User: What surface does this nanobody cover on its target, a DNA-binding CsgD family transcriptional regulator from Seleniivibrio?

Target: MLKRKELTSILDFSLELLNLRTYSGFTSTVMGLKGLFEFDFVHIGAVYFSEEWKMQTFYTNLNVMKEWSPYQYSTSHAPNDPVYHMVSAGKTMMWWEELPPAITTAVGTESSLPNLCGYSFSKVAPDKSRTAVISFGGREFFKNERTEELLYYIYPHLANAYYRLSEMNDIDPGLISGREMDVLRWLKAGKTSWEISKILDISENTVNFHIKNIKRKLNATNRQHAVAIAIANSIIS

Starting binder: QVQLVESGGGLVQVGGSLRLSCVVSGSIHSFYSLGWYRQAPGKRREMVADIYFFDYKVYAGSVKGRFTISRDNAKKTSYLQMNNVKPEDTGVYYCRLVSPGTYWGQGTQVTVSS

Computed backbone of the complex, before any changes:
Amino acid sequence: MLKRKELTSILDFSLELLNLRTYSGFTSTVMGLKGLFEFDFVHIGAVYFSEEWKMQTFYTNLNVMKEWSPYQYSTSHAPNDPVYHMVSAGKTMMWWEELPPAITTAVGTESSLPNLCGYSFSKVAPDKSRTAVISFGGREFFKNERTEELLYYIYPHLANAYYRLSEMNDIDPGLISGREMDVLRWLKAGKTSWEISKILDISENTVNFHIKNIKRKLNATNRQHAVAIAIANSIIS
Amino acid sequence: QVQLVESGGGLVQVGGSLRLSCVVSGSIHSFYSLGWYRQAPGKRREMVADIYFFDYKVYAGSVKGRFTISRDNAKKTSYLQMNNVKPEDTGVYYCRLVSPGTYWGQGTQVTVSS
């Protein structure tokens, strides 16, 4: 049973997920869950139904595999995967005595590890284009009423944070103009608007106009946040 | 303007103790994680300790059992208690905050002498 202090912390955690706008913030938030219960991994993916079903992995955390990945893991050759059946049947939660291949393959090279158990939770996207599937588990992970209750209250907020971040991951590289890319690069180097204006041989007002547009296009609150989003989305290195 | 200011660095003898502090100033409403990283000359910056929600703490293997990370959210401060220090602990120690963004301090030098 959750204590008053734990319940207050879960409420604070849920509120912070509403403000979450970066993958580093998401990773840090998920890492904090290790303070509530033990697990070896968390996997978040999306199941699509507009064609052959497939699962796209967003995040996994085995101590050696911190991965921000918008990549689609193709499981198009496994239409009978238990994850597909879970989502197709509209089940919001499943306990797995043995994790489905769609999840174990995405979790990484340790897929040969026997007896990986876990929970999966699903939430349909607001536009119904996909269904997020959030899974927690590990070798010594076990079915636990307290953990199940914790995850029941937390998973909708994780799913909604995933949906916001995954939409940011779809930022068209062409959205940022060549000149805006030049400005971003110098912002990363710590240059002021005046310094950038001298480097690029344009007015400082023009530099500030580009920064304003970059912030708007990346949904950034300040110029440092814009650089962080750009790095996180491989827009700049 | 978010700023992280480290303090408490300096010279410490092998086997001694030192406490680092990092004060976060500016308009910050979220503290997803606070951490300490270090960089020795010619090496990459490496994680020393992180503290997350629900008081979850992670330590580098080389400092586990010797260093303790803590935080005081009311004071917007992170602490690194360094006990039983070794020569290999010498380096510049950087505070890190993960909020809606990632923020770094300017660093504080720790030098372990025999």

Expert: A mostly helical patch near the N-terminus, from S9 to L36. Every structure and outcome here is computed, and none is measured. Numbering runs sequentially along each chain, without an antibody scheme.

The binder's CDR1 reaches target E16, L20, G25 and S28. Four CDR2 aromatics, Y52, F53, F54 and Y56, spread around target F13, M31 and L36, while V98 in CDR3 meets target S24 and S28.

User: Binder S30 hydrogen-bonds to target E16, Y32 to the backbone of target E16 and L20, and F54 lies against target S9, F13, L33, G35 and L36. Would S30G+Y32R+F54Y be a gain or a loss for binding?

Expert: A large predicted loss. No reliable pose emerges, so contacts cannot show which substitution is responsible.

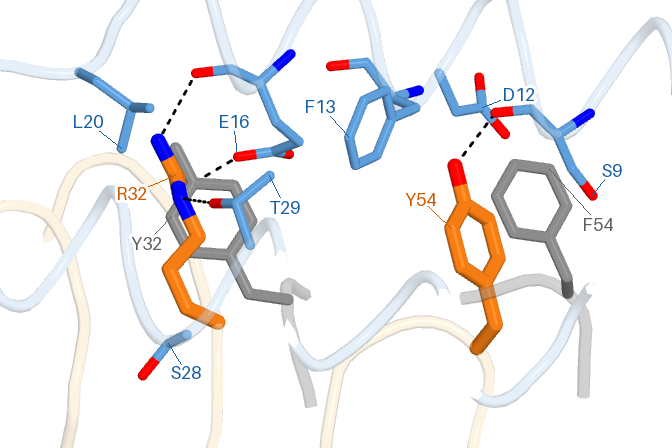
Y32R+F54Y near target F13, E16 and L20, with old side chains gray, new ones orange and target residues blue. In every panel, a dashed line is a polar contact in that particular model; the text counts only contacts that most of the models share.

User: Binder H29 grazes target E16, Y32 covers target E16, L20 and G25, and F53 meets target F13 and E16. How does H29S+Y32L+F53L affect the thermodynamic favourability of binding?

Expert: It is predicted to go down. L32 keeps target E16 and G25, L53 turns to target T29, and S29 has no steady partner. Binder P100 gains target L20, but F54 loses target L33 and V98 loses target S24. Giving up the tyrosine's hydrogen bonds may contribute in this setting.

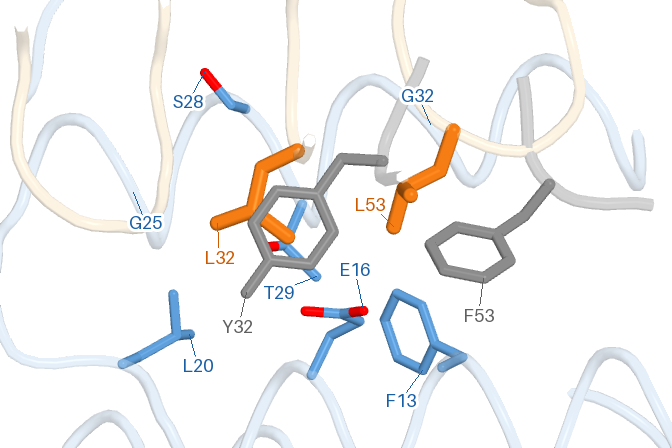
Y32L+F53L beside target E16, G25 and T29.

User: Binder L34 has no steady target contact. With the same two aromatics replaced, would binding be better or worse after Y32L+L34M+F53L?

Expert: Neither, it is expected to be similar, so the start remains the running best. The pose shifts, though the leucines find the same partners as in the previous mutant. L34M may help or H29S may hurt; contacts do not explain the difference.

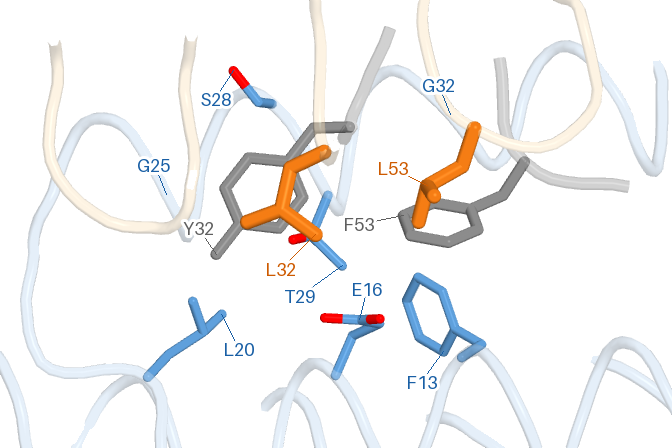
Y32L+F53L among target F13, L20, G25 and T29.

User: Binder S30 and S33 hydrogen-bond to target E16 and S28 respectively, and Y52 rests on target S28, M31 and G32. What's the effect of S30D+S33L+Y52F?

Expert: Negative, and strongly so in the prediction, with no dependable pose. One plausible cause is repulsion between the new aspartate and target E16.

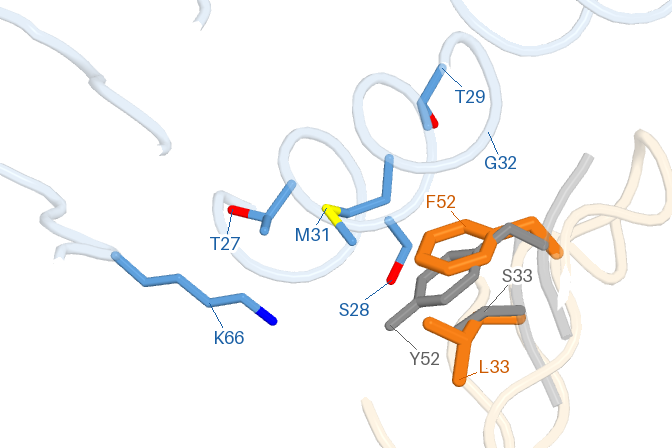
S33L+Y52F laid onto the earlier pose, near target S28, M31 and G32.

User: Binder S33 and Y52 both meet target S28, while P100 just brushes target T22. True or false: with S33L+Y52F+P100S, the binder no longer binds as well as the running best.

Expert: False; it is predicted to bind better and becomes the running best. L33 trades the hydrogen bond for packing against target S28, which binder V98 releases. F52 keeps the tyrosine's partners, and S100 still skims target T22. Added nonpolar packing may help. The result also casts suspicion on S30D in the previous mutant, although P100S differs too.

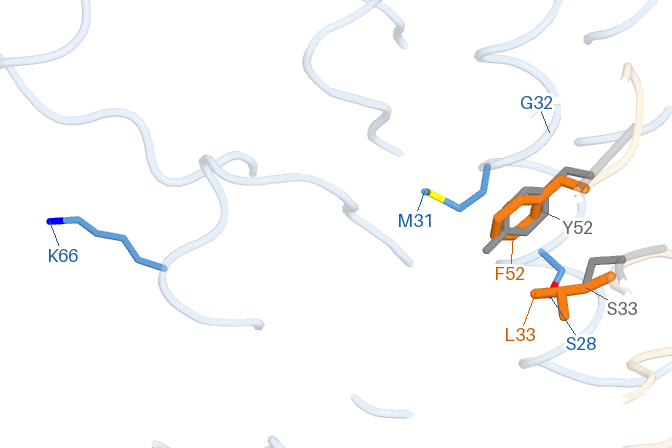
S33L+Y52F beside target S28, M31 and G32.

User: Binder F31 grazes target E16, F52 covers target S28, M31 and G32, and V98 touches target S24. Is F31H+F52Y+V98H a gain or a loss?

Expert: Neither one, as modelled, and it is not kept. In a shifted pose, H31 has no steady partner, Y52 keeps the same contacts, and H98 hydrogen-bonds to the backbone of target G25. Binder Y32 loses its hold on target E16, so gains and losses may cancel.

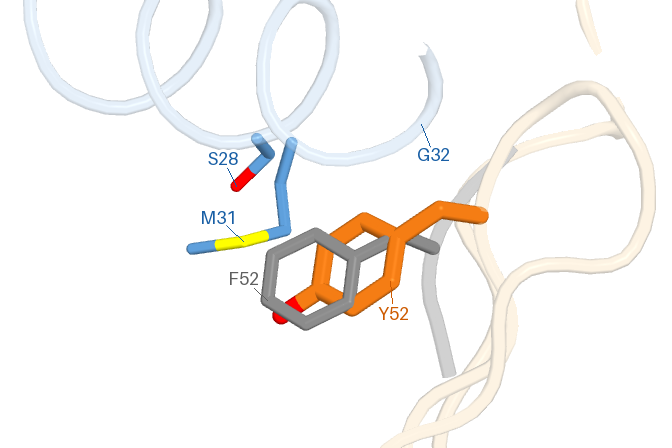
F52Y with target S28, M31 and G32.

User: Binder F54 sits among target S9, F13, L33, G35 and L36, with V98 against target S24. How does F54G+V98I affect the favourability of binding?

Expert: It goes down sharply in the prediction, leaving no trustworthy pose. Glycine probably leaves a hydrophobic patch uncovered, though V98I may share the blame.

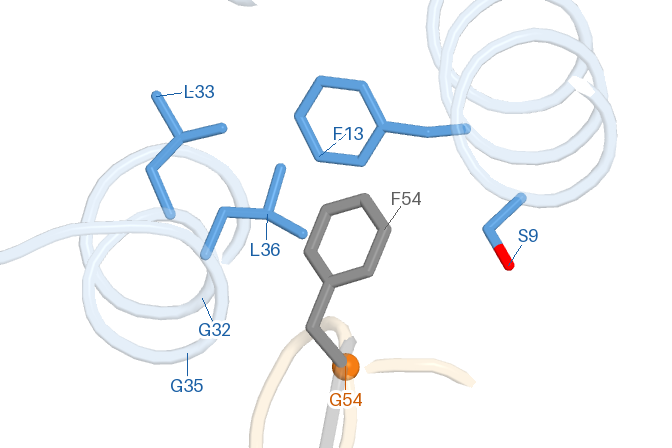
F54G laid onto the earlier pose, near target S9, F13 and L36.

User: Binder F53 contacts target D12, F13 and E16, Y56 contacts target M31 and K34, and T102 skims target S24. Is binding better or worse after F53Y+Y56L+T102N?

Expert: Much worse, the prediction suggests, with no settled pose. A poorly accommodated hydroxyl at 53 or the missing ring at 56 could be responsible.

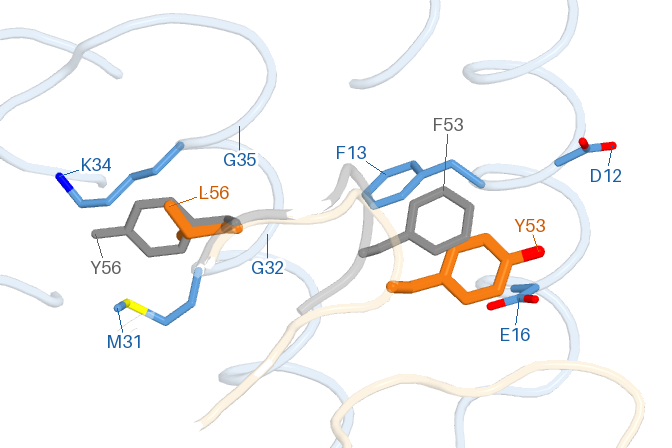
F53Y+Y56L laid onto the earlier pose, near target F13, M31 and K34.

User: Binder S30 now only brushes target E16 and N19, Y32 bonds to the target backbone, and F52 covers target S28, M31 and G32. What does S30I+Y32W+F52I do for binding?

Expert: Negative, by a wide computed margin, and the pose is uncertain. Tryptophan may be too bulky near target G25, and branched isoleucine may replace a flat ring poorly.

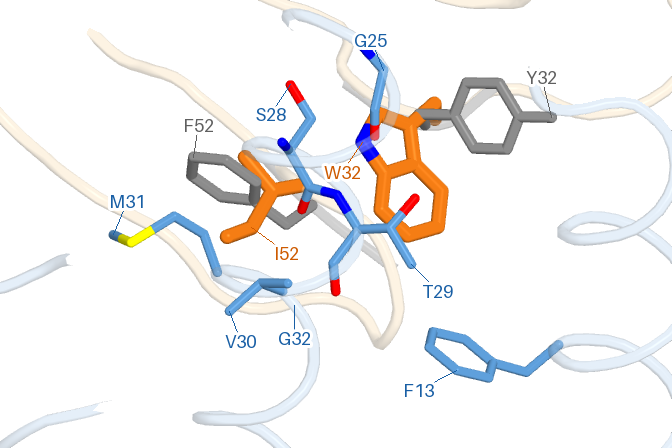
Y32W+F52I laid onto the earlier pose, near target G25, S28 and M31.

User: Binder H29 grazes target E16, L33 meets target S28, and F53 meets target D12, F13 and E16. True or false: H29N+L33Y+F53Y binds less well than the running best.

Expert: True, predicted binding is far weaker. N29 has no steady contact, while both tyrosines keep the old partners and Y53 adds a hydrogen bond to the backbone of target F13. Yet binder F52 loses target G32 and V98 loses target S24, perhaps because the larger side chains displace their neighbours.

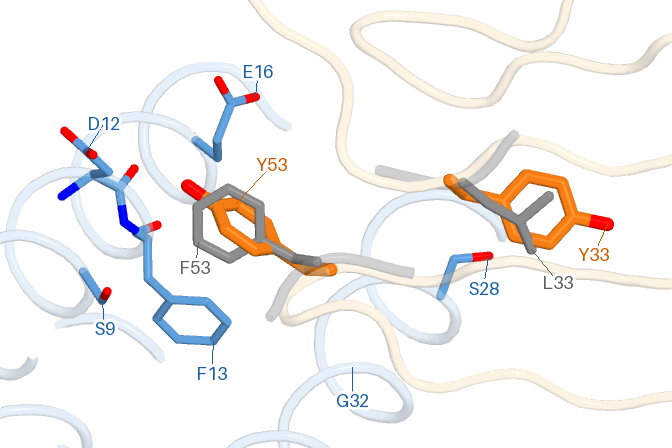
L33Y+F53Y beside target F13, E16 and S28.

User: Binder F53 still lies on target D12, F13 and E16, and T102 scarcely reaches target S24. Would F53L+T102D be a gain or a loss?

Expert: A predicted gain, and both substitutions carry forward. L53 packs against target E16 and T29, D102 remains marginal at target S24, and binder F54 loses target L33. Leucine may fit beside target T29 better than a ring does, but its effect is not separated from the added charge.

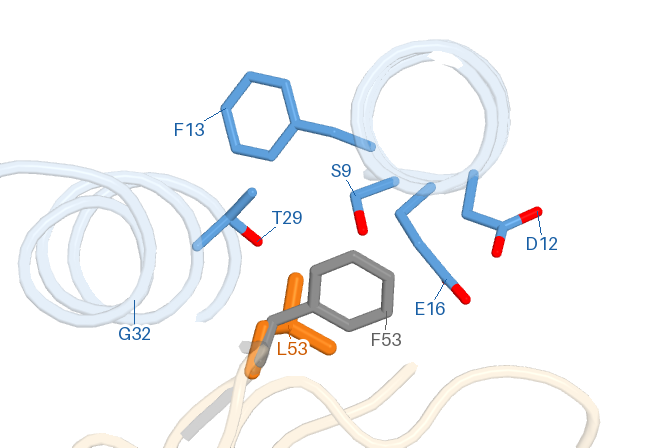
F53L among target F13, E16 and T29.

User: Binder Y32 hydrogen-bonds to the backbone of target E16 and L20, while L34 and V58 lack steady contacts. How does Y32L+L34M+V58E affect the favourability of binding?

Expert: It is computed to go up, making this the running best. L32 rests on target E16 and G25 without those bonds, M34 has no steady partner, and E58 just grazes target M31. The tyrosine's bonds appear dispensable here, but the contacts do not explain the gain.

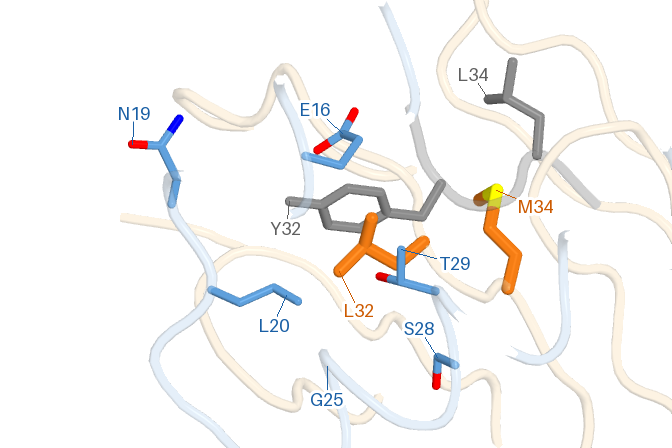
Y32L+L34M with target E16, L20 and G25.

User: Binder F52 touches target S28 and M31, and Y56 touches target M31 and K34. Would the binder bind better or worse after F52S+Y56Q?

Expert: Far worse, according to the prediction, with no convincing pose. Smaller polar side chains probably cannot replace two rings around the nonpolar target M31.

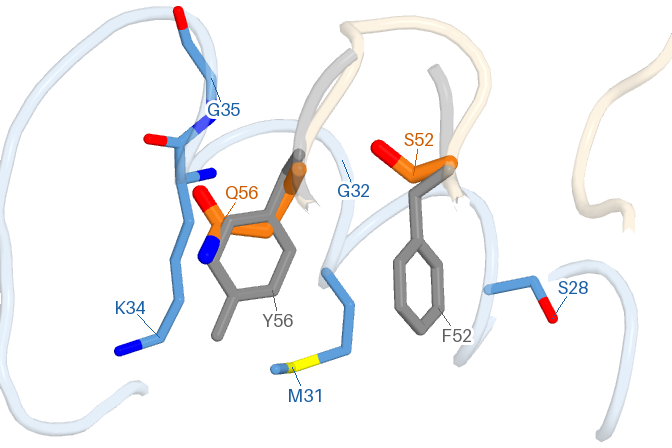
F52S+Y56Q laid onto the earlier pose, near target S28, M31 and K34.

User: Binder Y56 lies along target M31 and K34, E58 brushes target M31, and V98 meets target S24. What's the effect of Y56L+E58F+V98S?

Expert: Negative, with a large predicted drop and no reliable pose. Both mutants containing Y56L fare badly, hinting that this ring matters, although neither isolates it.

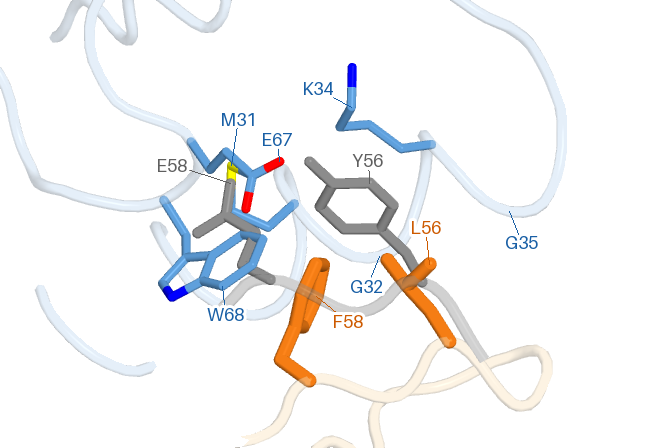
Y56L+E58F near target M31, K34 and W68.

User: Binder F52 and Y56 share target M31, and D102 skims target S24. True or false: F52W+Y56G+D102T falls short of the running best.

Expert: True, it is expected to bind far less well. The pose shifts, with W52 on target M31, G32 and K34, G56 bonding backbone to backbone with target K34, and T102 lacking steady contact. Binder L32, L33 and L53 lose target G25, S28 and T29 respectively, and new contacts elsewhere apparently fail to compensate.

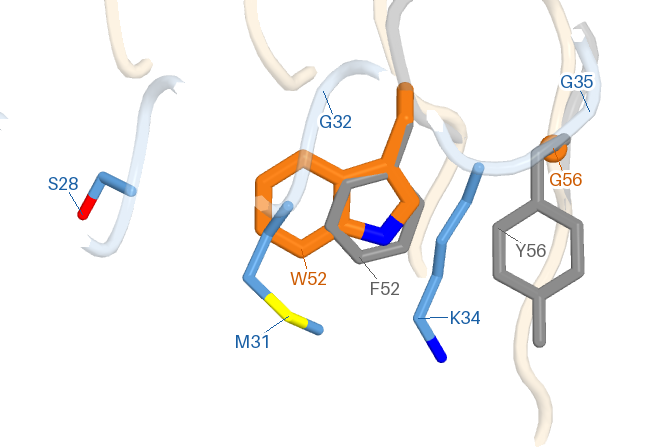
F52W+Y56G near target M31, G32 and K34, with the old binder laid onto the new pose.

User: Binder F52 meets target S28 and M31, F54 covers target S9, F13, G35 and L36, and R96 grazes target S24. Is F52H+F54Y+R96H a gain or a loss?

Expert: A large computed loss. H52 and Y54 hydrogen-bond to the backbone of target S28 and S9 respectively, and binder D102 bonds to target S24. However, Y54 loses target F13 and H96 has no steady partner. The new bonds probably do not repay the cost of burying polar groups and losing packing.

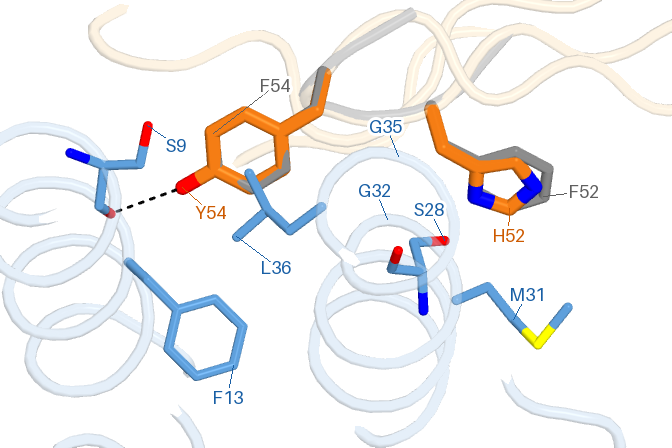
F52H+F54Y near target S9, F13 and S28, with the old binder laid onto the new pose.

User: Which design is best overall?

Expert: The one carrying Y32L+S33L+L34M+Y52F+F53L+V58E+P100S+T102D, which has a confidently modelled interface and is predicted to bind far better than the start.

Final binder: QVQLVESGGGLVQVGGSLRLSCVVSGSIHSFLLMGWYRQAPGKRREMVADIFLFDYKEYAGSVKGRFTISRDNAKKTSYLQMNNVKPEDTGVYYCRLVSSGDYWGQGTQVTVSS

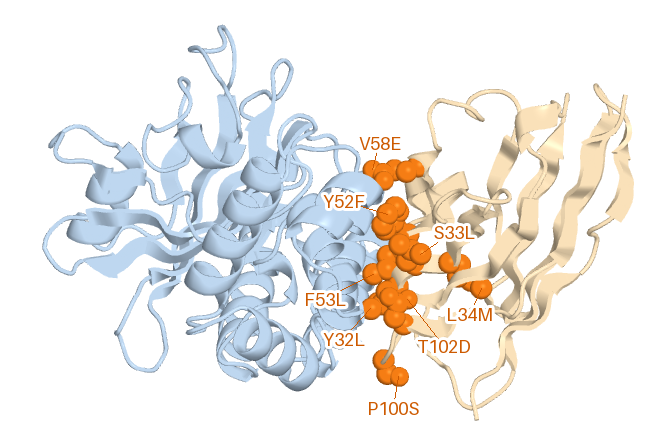
The whole final complex, target pale blue and binder pale orange, with side chains that differ from the start as orange spheres.

User: What does this target want from a binder?

Expert: The predictions favour largely nonpolar packing against its helices. Three binder rings appear central: F54 on target S9, F13, G35 and L36, and F52 and Y56 around target M31. Leucines suit binder positions 32, 33 and 53 in combination, meeting target G25, S28 and T29. Small, polar S30 bonds to target E16, and V98 covers target S24.

They disfavour mutants that remove the rings at binder 52, 54 or 56, put an acid at 30, or place tryptophan at 32 or 52 or tyrosine at 33, 53 or 54. Extra hydrogen bonds do not appear to make up for lost packing. Because the substitutions come in groups, each single-position preference remains an inference.